Binding a mixed hydrophobic and basic surface on a phage protein

A surface that mixes hydrophobic side chains with positive charges poses a double problem: a partner must cover the nonpolar parts without stripping the charges of water and offering nothing in return. The target, an HK97 gp10 family phage protein from Ruminococcus, presented such a surface, with leucines and tyrosines on helices and lysines and arginines nearby. All structures and outcomes here came from computer prediction, and none from experiment.

Target sequence: MKSVEIDVSKLAKQVADDLKEYSEETAKIVDGCIDEVADQCVEKLKTTSPRRTGKYAESWKAETVYAKSGNKRVIVRNKKYYYLTHLLEYGHAKKGGKGRVKAFVHIKPVEEYAQKALPELIETRLKK

Starting binder: MREFLEELLEISRKVLSSPDEEPPVLFVEEVPYGGDPDSLLEVAVWYNGDEFVVVLKSGDELVPVTLDREEFERFIKALEKILASQ

This is the structural model for those sequences.
């Protein structure tokens, strides 16, 4: 079953690659920014997601996939209802080649927010 | 199964009564199956602004179905008949 997730650490890669000195102190700052933006993504997804009872919308989680010194990966995913994410975001093909079911885009705007917010936050925190 | 069909009927009626809200109205329900609390039959129903979508999940099987309004109303009526006949 397909799932749509936001890989926050991947969004940080361009800024991290541009740093000439990736010290332990710099890595801690970047990791903190990743966690902060991931939490922002979870809260934004709660508002952009379809809902009535809130079961789907409230199931977004930021999960640390692994963490090593200077190498942390954080994913924002819909943990319980992962199988609905792709169907909602992209729709699905109708039987008999009769087109696609209409999509409800709710994840991509949050990812686009994170793409802008994360580099800015990192730069702000590093300039201190 | 009767509990599942009753739940499916209830959420289908709620979706039909609120079809044009943004973000879309989405209902998700889970019902234990076969007396095993670890075996779940899951259903999600929503209106996407064009058609009604019903998704059934049992284990690794996922069945999405799309219905226009007339088909969805007939779907609801069929559920009502099944439940009334029991």
């Amino acid at each position: 079953m397909k799932s749509v997730e936001i890989d926050v650490s991947k969004l940080a890669k361009q800024v991290a690659d541009d740093l000439k000195e990736y010290s332990e102190e710099t890595a801690k700052i970047v990791d903190g920014c990743i966690d902060e933006v991931a939490d922002q993504c979870v809260e934004k997804l709660k508002t952009t997601s379809p809902r009535r009872t809130g079961k789907y919308a409230e199931s977004w989680k930021a999960e640390t996939v692994y963490a090593k010194s200077g190498n942390k990966r954080v994913i924002v995913r819909n943990k319980k209802y992962y199988y609905l994410t792709h169907l909602l975001e992209y729709g699905h093909a109708k039987k008999g080649g009769k087109g696609r079911v209409k999509a409800f885009v709710h994840i991509k705007p949050v990812e686009e927010y994170a793409q802008k917010a994360l580099p800015e936050l990192i730069e702000t925190r590093l300039k201190k | 199964m009767r509990e599942f069909l009753e739940e499916l009927l209830e959420i289908s009626r709620k979706v039909l009564s609120s079809p044009d809200e943004e973000p879309p109205v989405l209902f998700v329900e889970e019902v234990p199956y076969g007396g095993d609390p670890d075996s779940l039959l899951e259903v999600a129903v929503w209106y996407n602004g064009d058609e009604f979508v019903v998704v059934l999940k049992s284990g690794d099987e996922l069945v999405p179905v799309t219905l226009d309004r007339e088909e969805f109303e007939r779907f609801i009526k069929a559920l009502e008949k099944i439940l009334a006949s029991q």

This 86-residue minibinder faced the target with a four-stranded sheet and its loops. Each mutant was built from and compared with the incumbent, the best design so far, and its substitutions were kept only if it ranked higher.

The first mutant had glutamate in place of Lys14, in the binder's first helix, and aspartate in place of Ser18, in a loop. Neither original residue made steady target contact. The pair was predicted to impair binding. No reliable binding pose emerged, and the earlier contacts offered no explanation.

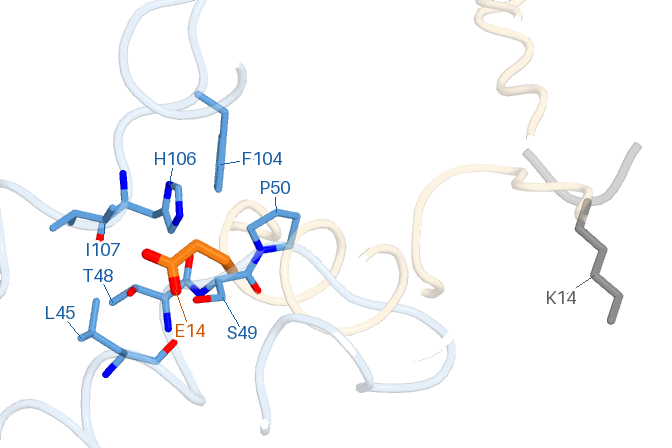
Glutamate for Lys14, overlaid on the earlier pose near target Pro50 and Phe104, with the old side chain gray, the new one orange and target residues blue. These views use one predicted model apiece and draw its polar contacts as dashes; a bond that most other predictions lack is treated as absent in the text.

Next came aspartate in place of loop residue Glu21, which had no steady partner, and lysine in place of Glu29, which formed a salt bridge from the first strand to target Lys55. These were predicted to destabilize the complex. The binder's placement became uncertain, plausibly because like charges now faced each other.

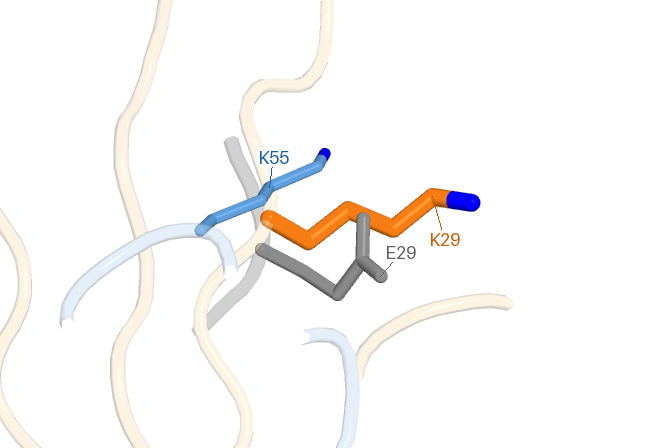
Lysine for Glu29, with target Lys55.

Another mutant carried threonine in place of Glu30 and glutamine in place of Glu42. Glu30 had paired with target Lys80 and hydrogen-bonded to target Tyr81, while Glu42, on the second strand, lay against target Tyr83 and hydrogen-bonded to it. This was expected to hurt badly. The model found no convincing pose, and the loss of either carboxylate could have been responsible.

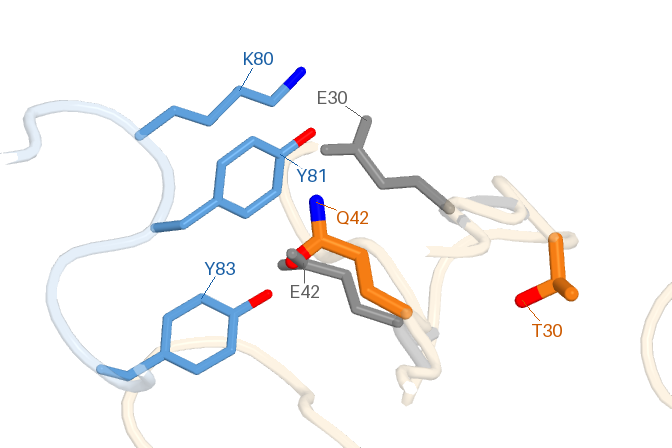
Glutamine for Glu42 and threonine for Glu30, overlaid on the earlier pose with target Lys80, Tyr81 and Tyr83.

Phenylalanine in place of Leu26 was combined with alanine in place of Gly49, a loop residue that grazed target Lys102. Leu26, on the first strand, nestled against target Pro50 and Tyr56 and was hydrogen-bonded backbone to backbone with target Arg52. Binding was predicted to suffer. The pose was unresolved; a rigid ring may have fitted poorly where a branched chain had sat.

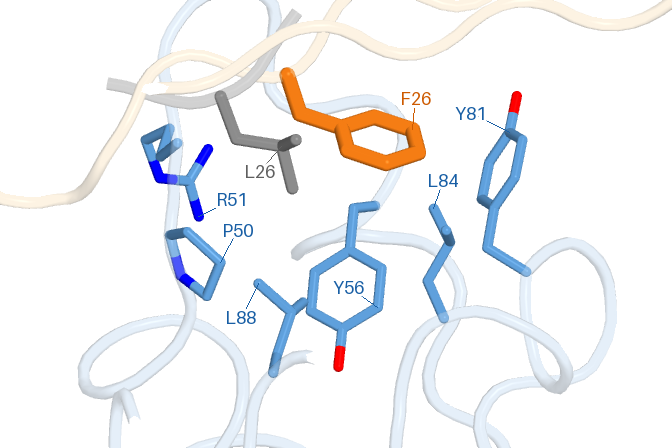
Phenylalanine for Leu26, among target Pro50, Tyr56, Leu84 and Leu88.

Lysine in place of the noncontacting Glu7 came with glutamine in place of Asn48 and tyrosine in place of Val55. From a loop, Asn48 touched target Val101 and Lys102 and hydrogen-bonded to the latter's backbone; Val55, on the third strand, met target Leu84 and Leu87. The trio was predicted to destabilize the complex. No pose was dependable, though one possibility was that the longer amide missed its backbone partner.

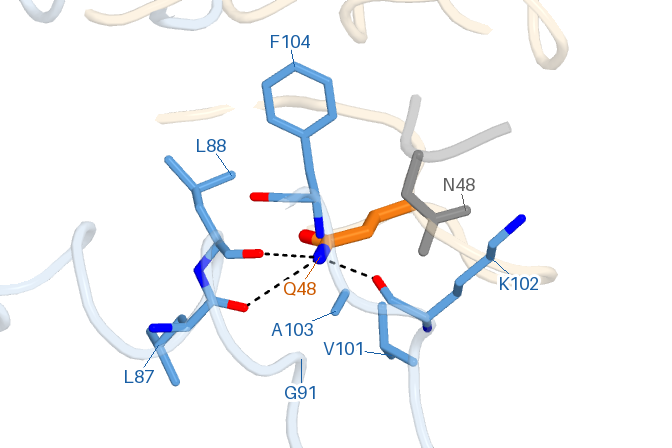
Glutamine for Asn48, near target Val101, Lys102 and Phe104.

Glutamine in place of Glu42, the partner of target Tyr83, was then paired with leucine in place of Asp60, a loop residue brushing target Met1. The pair was predicted to impair binding severely, and the binder could not be placed with confidence. Both mutants with Gln42 had now fared badly, suggesting that a neutral amide accepted the tyrosine's hydrogen bond less well than a carboxylate.

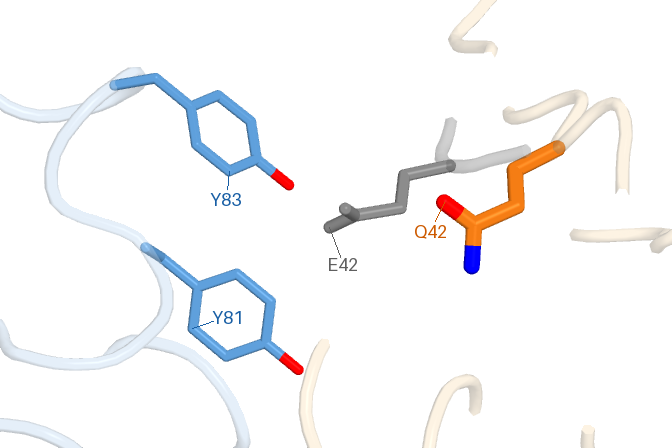
Glutamine for Glu42, overlaid on the earlier pose with target Tyr81 and Tyr83.

One mutant put glutamate in place of Leu26, against target Pro50 and Tyr56, and tryptophan in place of Asp50, a loop residue just reaching target Lys102. It was expected to hurt greatly. No credible complex formed, perhaps because burying a charge among nonpolar groups is costly.

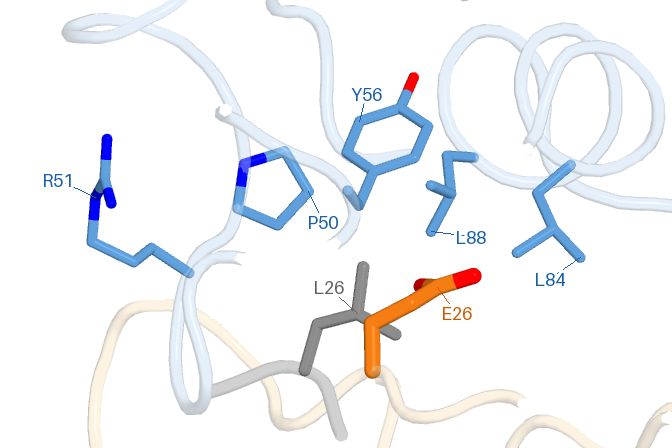
Glutamate for Leu26, among target Pro50, Tyr56, Leu84 and Leu88.

Lysine in place of Val28 accompanied aspartate in place of Pro64. The valine, on the first strand, rested on target Tyr81, and the proline, on the fourth, on target His92. A large destabilization was predicted, with no settled pose. Both substitutions put a charge where a compact nonpolar group had met a ring, and either might have done the damage.

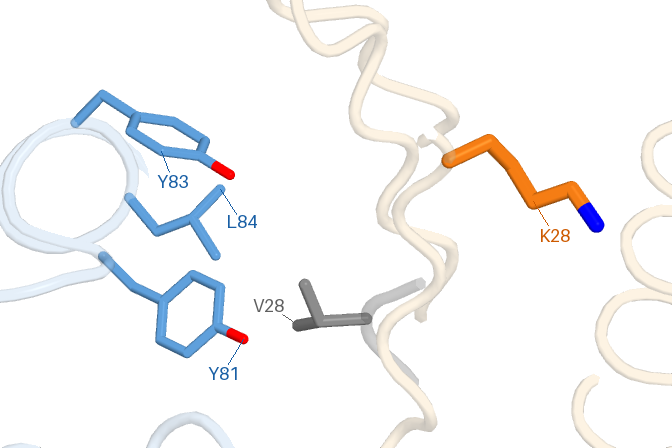
Lysine for Val28, overlaid on the earlier pose with target Tyr81, Tyr83 and Leu84.

The next mutant had serine in place of Val53, tyrosine in place of Val55 and leucine in place of Gln86. Val53 skimmed target His92 and Val101, Val55 covered target Leu84 and Leu87, and the terminal Gln86 had no steady contact. Predicted to stabilize the complex, it became the incumbent. Tyr55 kept both leucine contacts and reached target His92, adding packing and a hydrogen bond, while Ser53 stayed marginal and Leu86 unengaged. Binder Trp46 also gained target Pro50 and Phe104, and binder Ser18 hydrogen-bonded to target Arg52. The tyrosine was the likeliest contributor, so its earlier setback may have come from its companions.

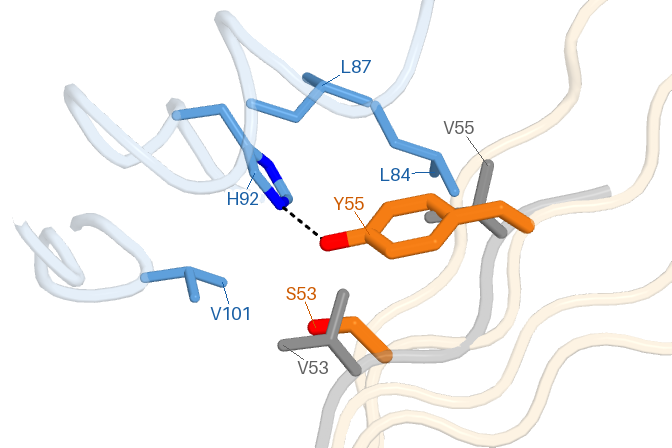
Tyrosine for Val55 and serine for Val53, with target Leu84, Leu87, His92 and Val101.

Threonine in place of Leu26, histidine in place of Phe27 and arginine in place of Glu42 followed. The originals had lain against target Pro50 and Tyr56, target Arg52, and target Tyr83, respectively. The set was predicted to impair binding sharply. The pose became indeterminate, possibly reflecting both lost nonpolar surface and a lost hydrogen-bond acceptor.

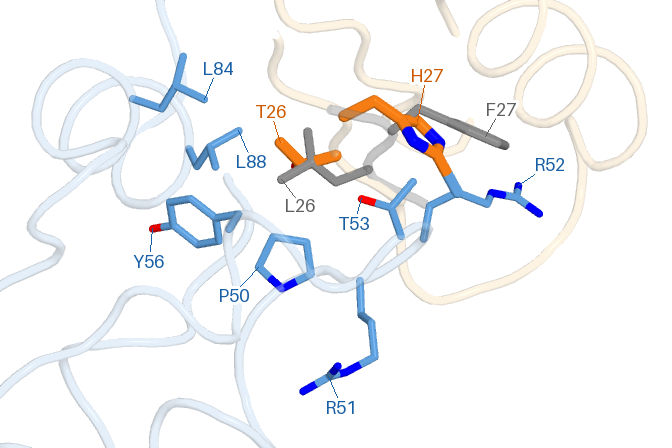
Threonine for Leu26 and histidine for Phe27, with target Pro50, Arg52, Thr53 and Tyr56.

Arginine in place of Lys57, which lay along target Met1 and Tyr83 from the third strand, was tried with glycine in place of Asp60, at the fringe of target Met1. This was expected to hurt. Arg57 kept Tyr83 and hydrogen-bonded to target Tyr82 but left Met1. Binder Asn48 and Asp50 lost packing and a salt bridge with target Lys102, and binder Val28 lost a backbone hydrogen bond to target Thr53. The larger side chain may have shifted the sheet.

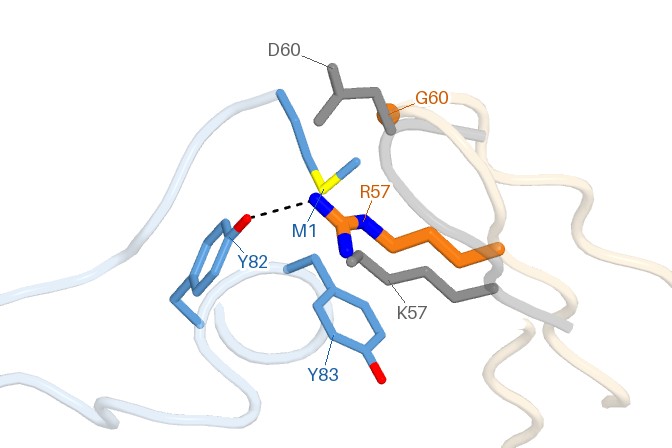
Arginine for Lys57 and glycine for Asp60, with target Met1, Tyr82 and Tyr83.

Arginine in place of Phe27 and phenylalanine in place of Val28 altered neighbors on the first strand. Phe27 touched target Arg52; Val28 touched target Lys55 and Tyr81 and made the backbone bond to Thr53. The complex was predicted to be greatly destabilized, and no trustworthy pose remained. Repulsion between arginines and crowding by the new ring were both plausible.

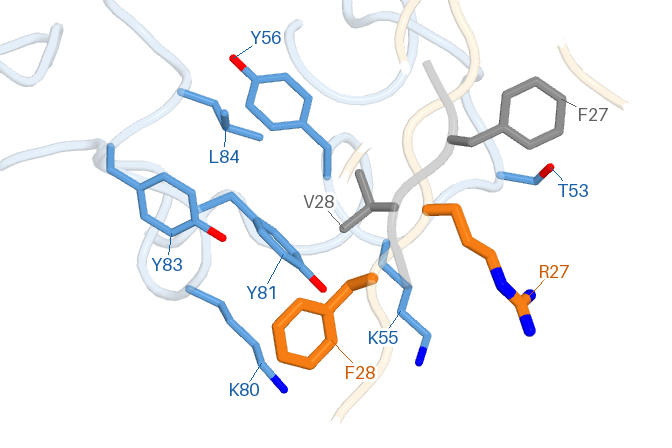
Phenylalanine for Val28 and arginine for Phe27, with target Thr53, Lys55 and Tyr81.

Leucine in place of Pro23, a loop residue by then without steady contact, came with aspartate in place of Glu42, beside target Tyr83. The mutant was predicted to improve binding and took over as incumbent. Leu23 found no partner, while Asp42 preserved both the packing and the hydrogen bond. Elsewhere contacts were traded: binder Glu71 gained a salt bridge to target Lys98, for example, while the Val28 backbone bond lapsed. A shorter carboxylate may have let the sheet sit more comfortably.

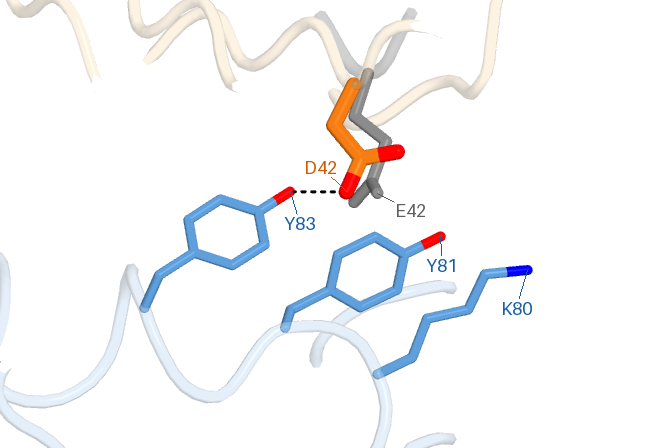
Aspartate for Glu42, with target Lys80, Tyr81 and Tyr83.

A further mutant had lysine in place of Leu26, glutamate in place of Tyr55 and glutamate in place of Leu62. These had covered target Pro50 and Tyr56; target Leu84, Leu87 and His92; and, from the fourth strand, target Met1 and Tyr83. It was expected to hurt severely. No firm pose was found, probably because charges had replaced so much hydrophobic surface.

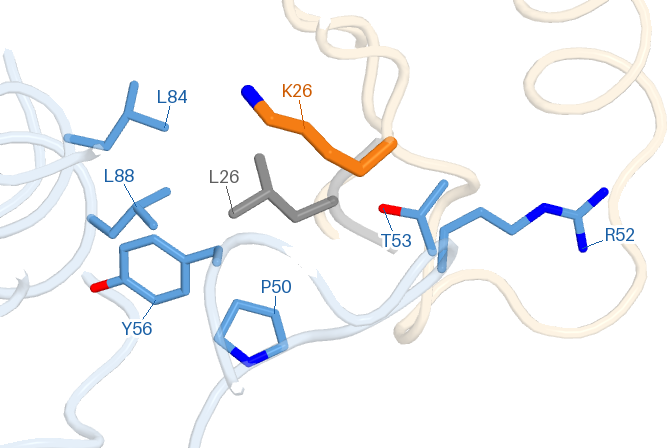
Lysine for Leu26, overlaid on the earlier pose with target Pro50, Tyr56, Leu84 and Leu88.

In the first helix, lysine in place of the noncontacting Glu7 was joined by glutamate in place of Lys14, which now lay at the edge of target Arg52. The pair was expected to help, giving a new incumbent. Lys7 remained unengaged, but Glu14 formed a salt bridge with Arg52; the Val28 backbone bond returned and the Glu71 bridge disappeared. Turning repulsion into attraction was the probable gain. Both substitutions had appeared in poorer mutants, so their companions or the surrounding sequence apparently mattered.

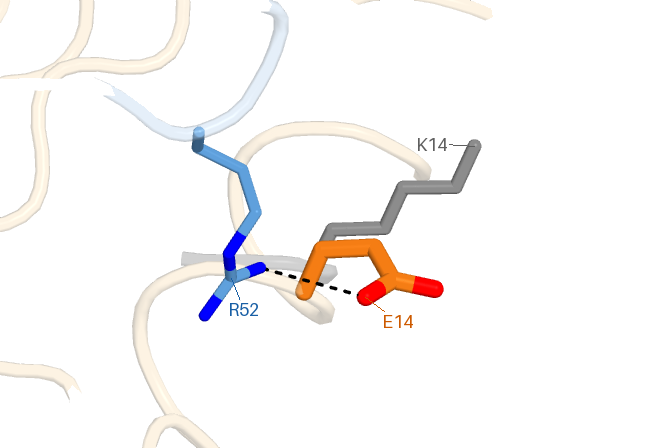
Glutamate for Lys14, with target Arg52.

Isoleucine in place of Leu41, on the second strand, and leucine in place of Ile82, in the second helix, changed residues with no steady target contact. They were predicted to stabilize the complex and were carried forward. Neither new residue engaged the target, so the contacts did not explain the gain.

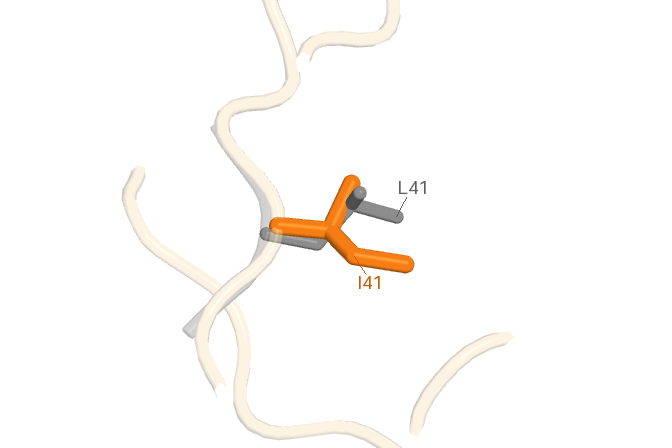
Isoleucine for Leu41, with no target residue near enough to draw.

Tryptophan in place of Glu29, the partner of target Lys55, was combined with serine in place of Lys57, which spanned target Met1 and Tyr83. Binding was predicted to be much impaired. Trp29 hardly reached Lys55, Ser57 kept only Tyr83, and binder Ala44 lost target Leu84. The missing salt bridge and reduced packing could both have contributed.

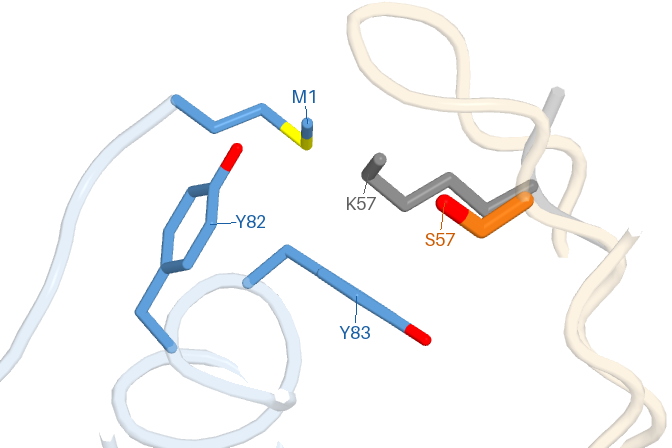
Serine for Lys57, with target Met1, Tyr82 and Tyr83.

Glutamate in place of Asp42 and arginine in place of Lys57 lengthened two side chains touching target Tyr83, the lysine also touching target Met1. This was predicted to destabilize the complex. Those contacts survived and Arg57 again hydrogen-bonded to target Tyr82, but binder Ser18 and Val28 lost their hydrogen bonds to target Arg52 and Thr53. Added bulk on one side may have loosened the other.

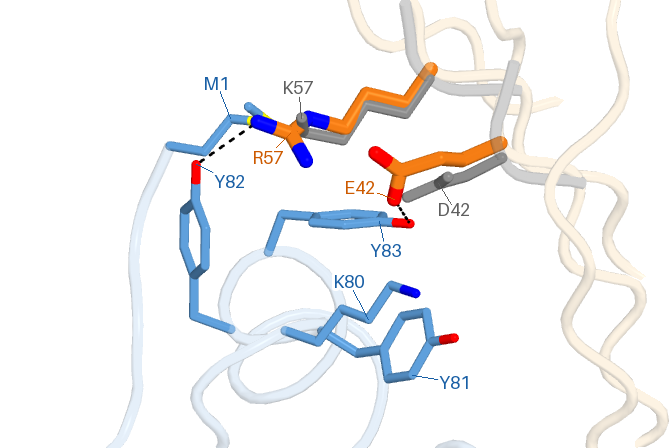
Arginine for Lys57 and glutamate for Asp42, with target Met1, Tyr82 and Tyr83.

Lysine in place of Glu22, a loop residue salt-bridged to target Arg52, came with alanine in place of Leu26, the occupant of the patch at target Pro50 and Tyr56. The pair was expected to hurt badly. Lys22 merely brushed target Thr47, Ala26 only grazed target Thr53, and the backbone bonds from binder positions 26 and 28 vanished. The first strand had apparently slipped after losing a charge pair and a hydrophobic anchor.

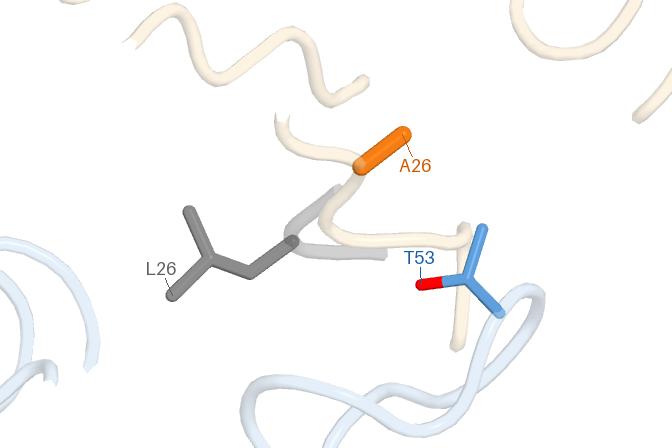
Alanine for Leu26 near target Thr53, with the old binder overlaid on the new pose.

The best design was therefore the incumbent carrying Lys7, Glu14, Leu23, Ile41, Asp42, Ser53, Tyr55, Leu82 and Leu86. It was predicted to bind far better than the starting design, with a confidently modelled interface.

Final binder: MREFLEKLLEISREVLSSPDEELPVLFVEEVPYGGDPDSLIDVAVWYNGDEFSVYLKSGDELVPVTLDREEFERFIKALEKLLASL

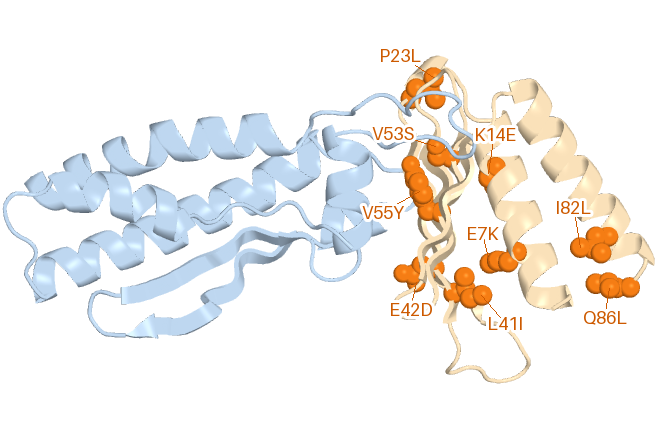
The final complex, with the target pale blue, the binder pale orange and side chains that differ from the start as orange spheres.

The predictions favored a hydrophobic center with well-placed acids around it, although no substitution was tested alone. Binder Leu26 and Val28 fitted against target Pro50, Tyr56 and Tyr81 while their backbones bonded to target Arg52 and Thr53; every mutant replacing either ranked lower. Binder Ala44, Trp46 and Tyr55 covered the target's leucines, with the tyrosine also bonding to target His92. Target Tyr83 was best served by a carboxylate at binder position 42, preferably aspartate, alongside binder Lys57 and Leu62. At the rim, binder Glu14 and Glu22 paired with target Arg52, and binder Glu29, Glu30 and Glu51 with target Lys55, Lys80 and Lys94, respectively. The predictions argued against charges in the nonpolar center, larger or smaller side chains at binder positions 26 and 57, loss of the acid at 42, and positive residues facing the target's lysines and arginines.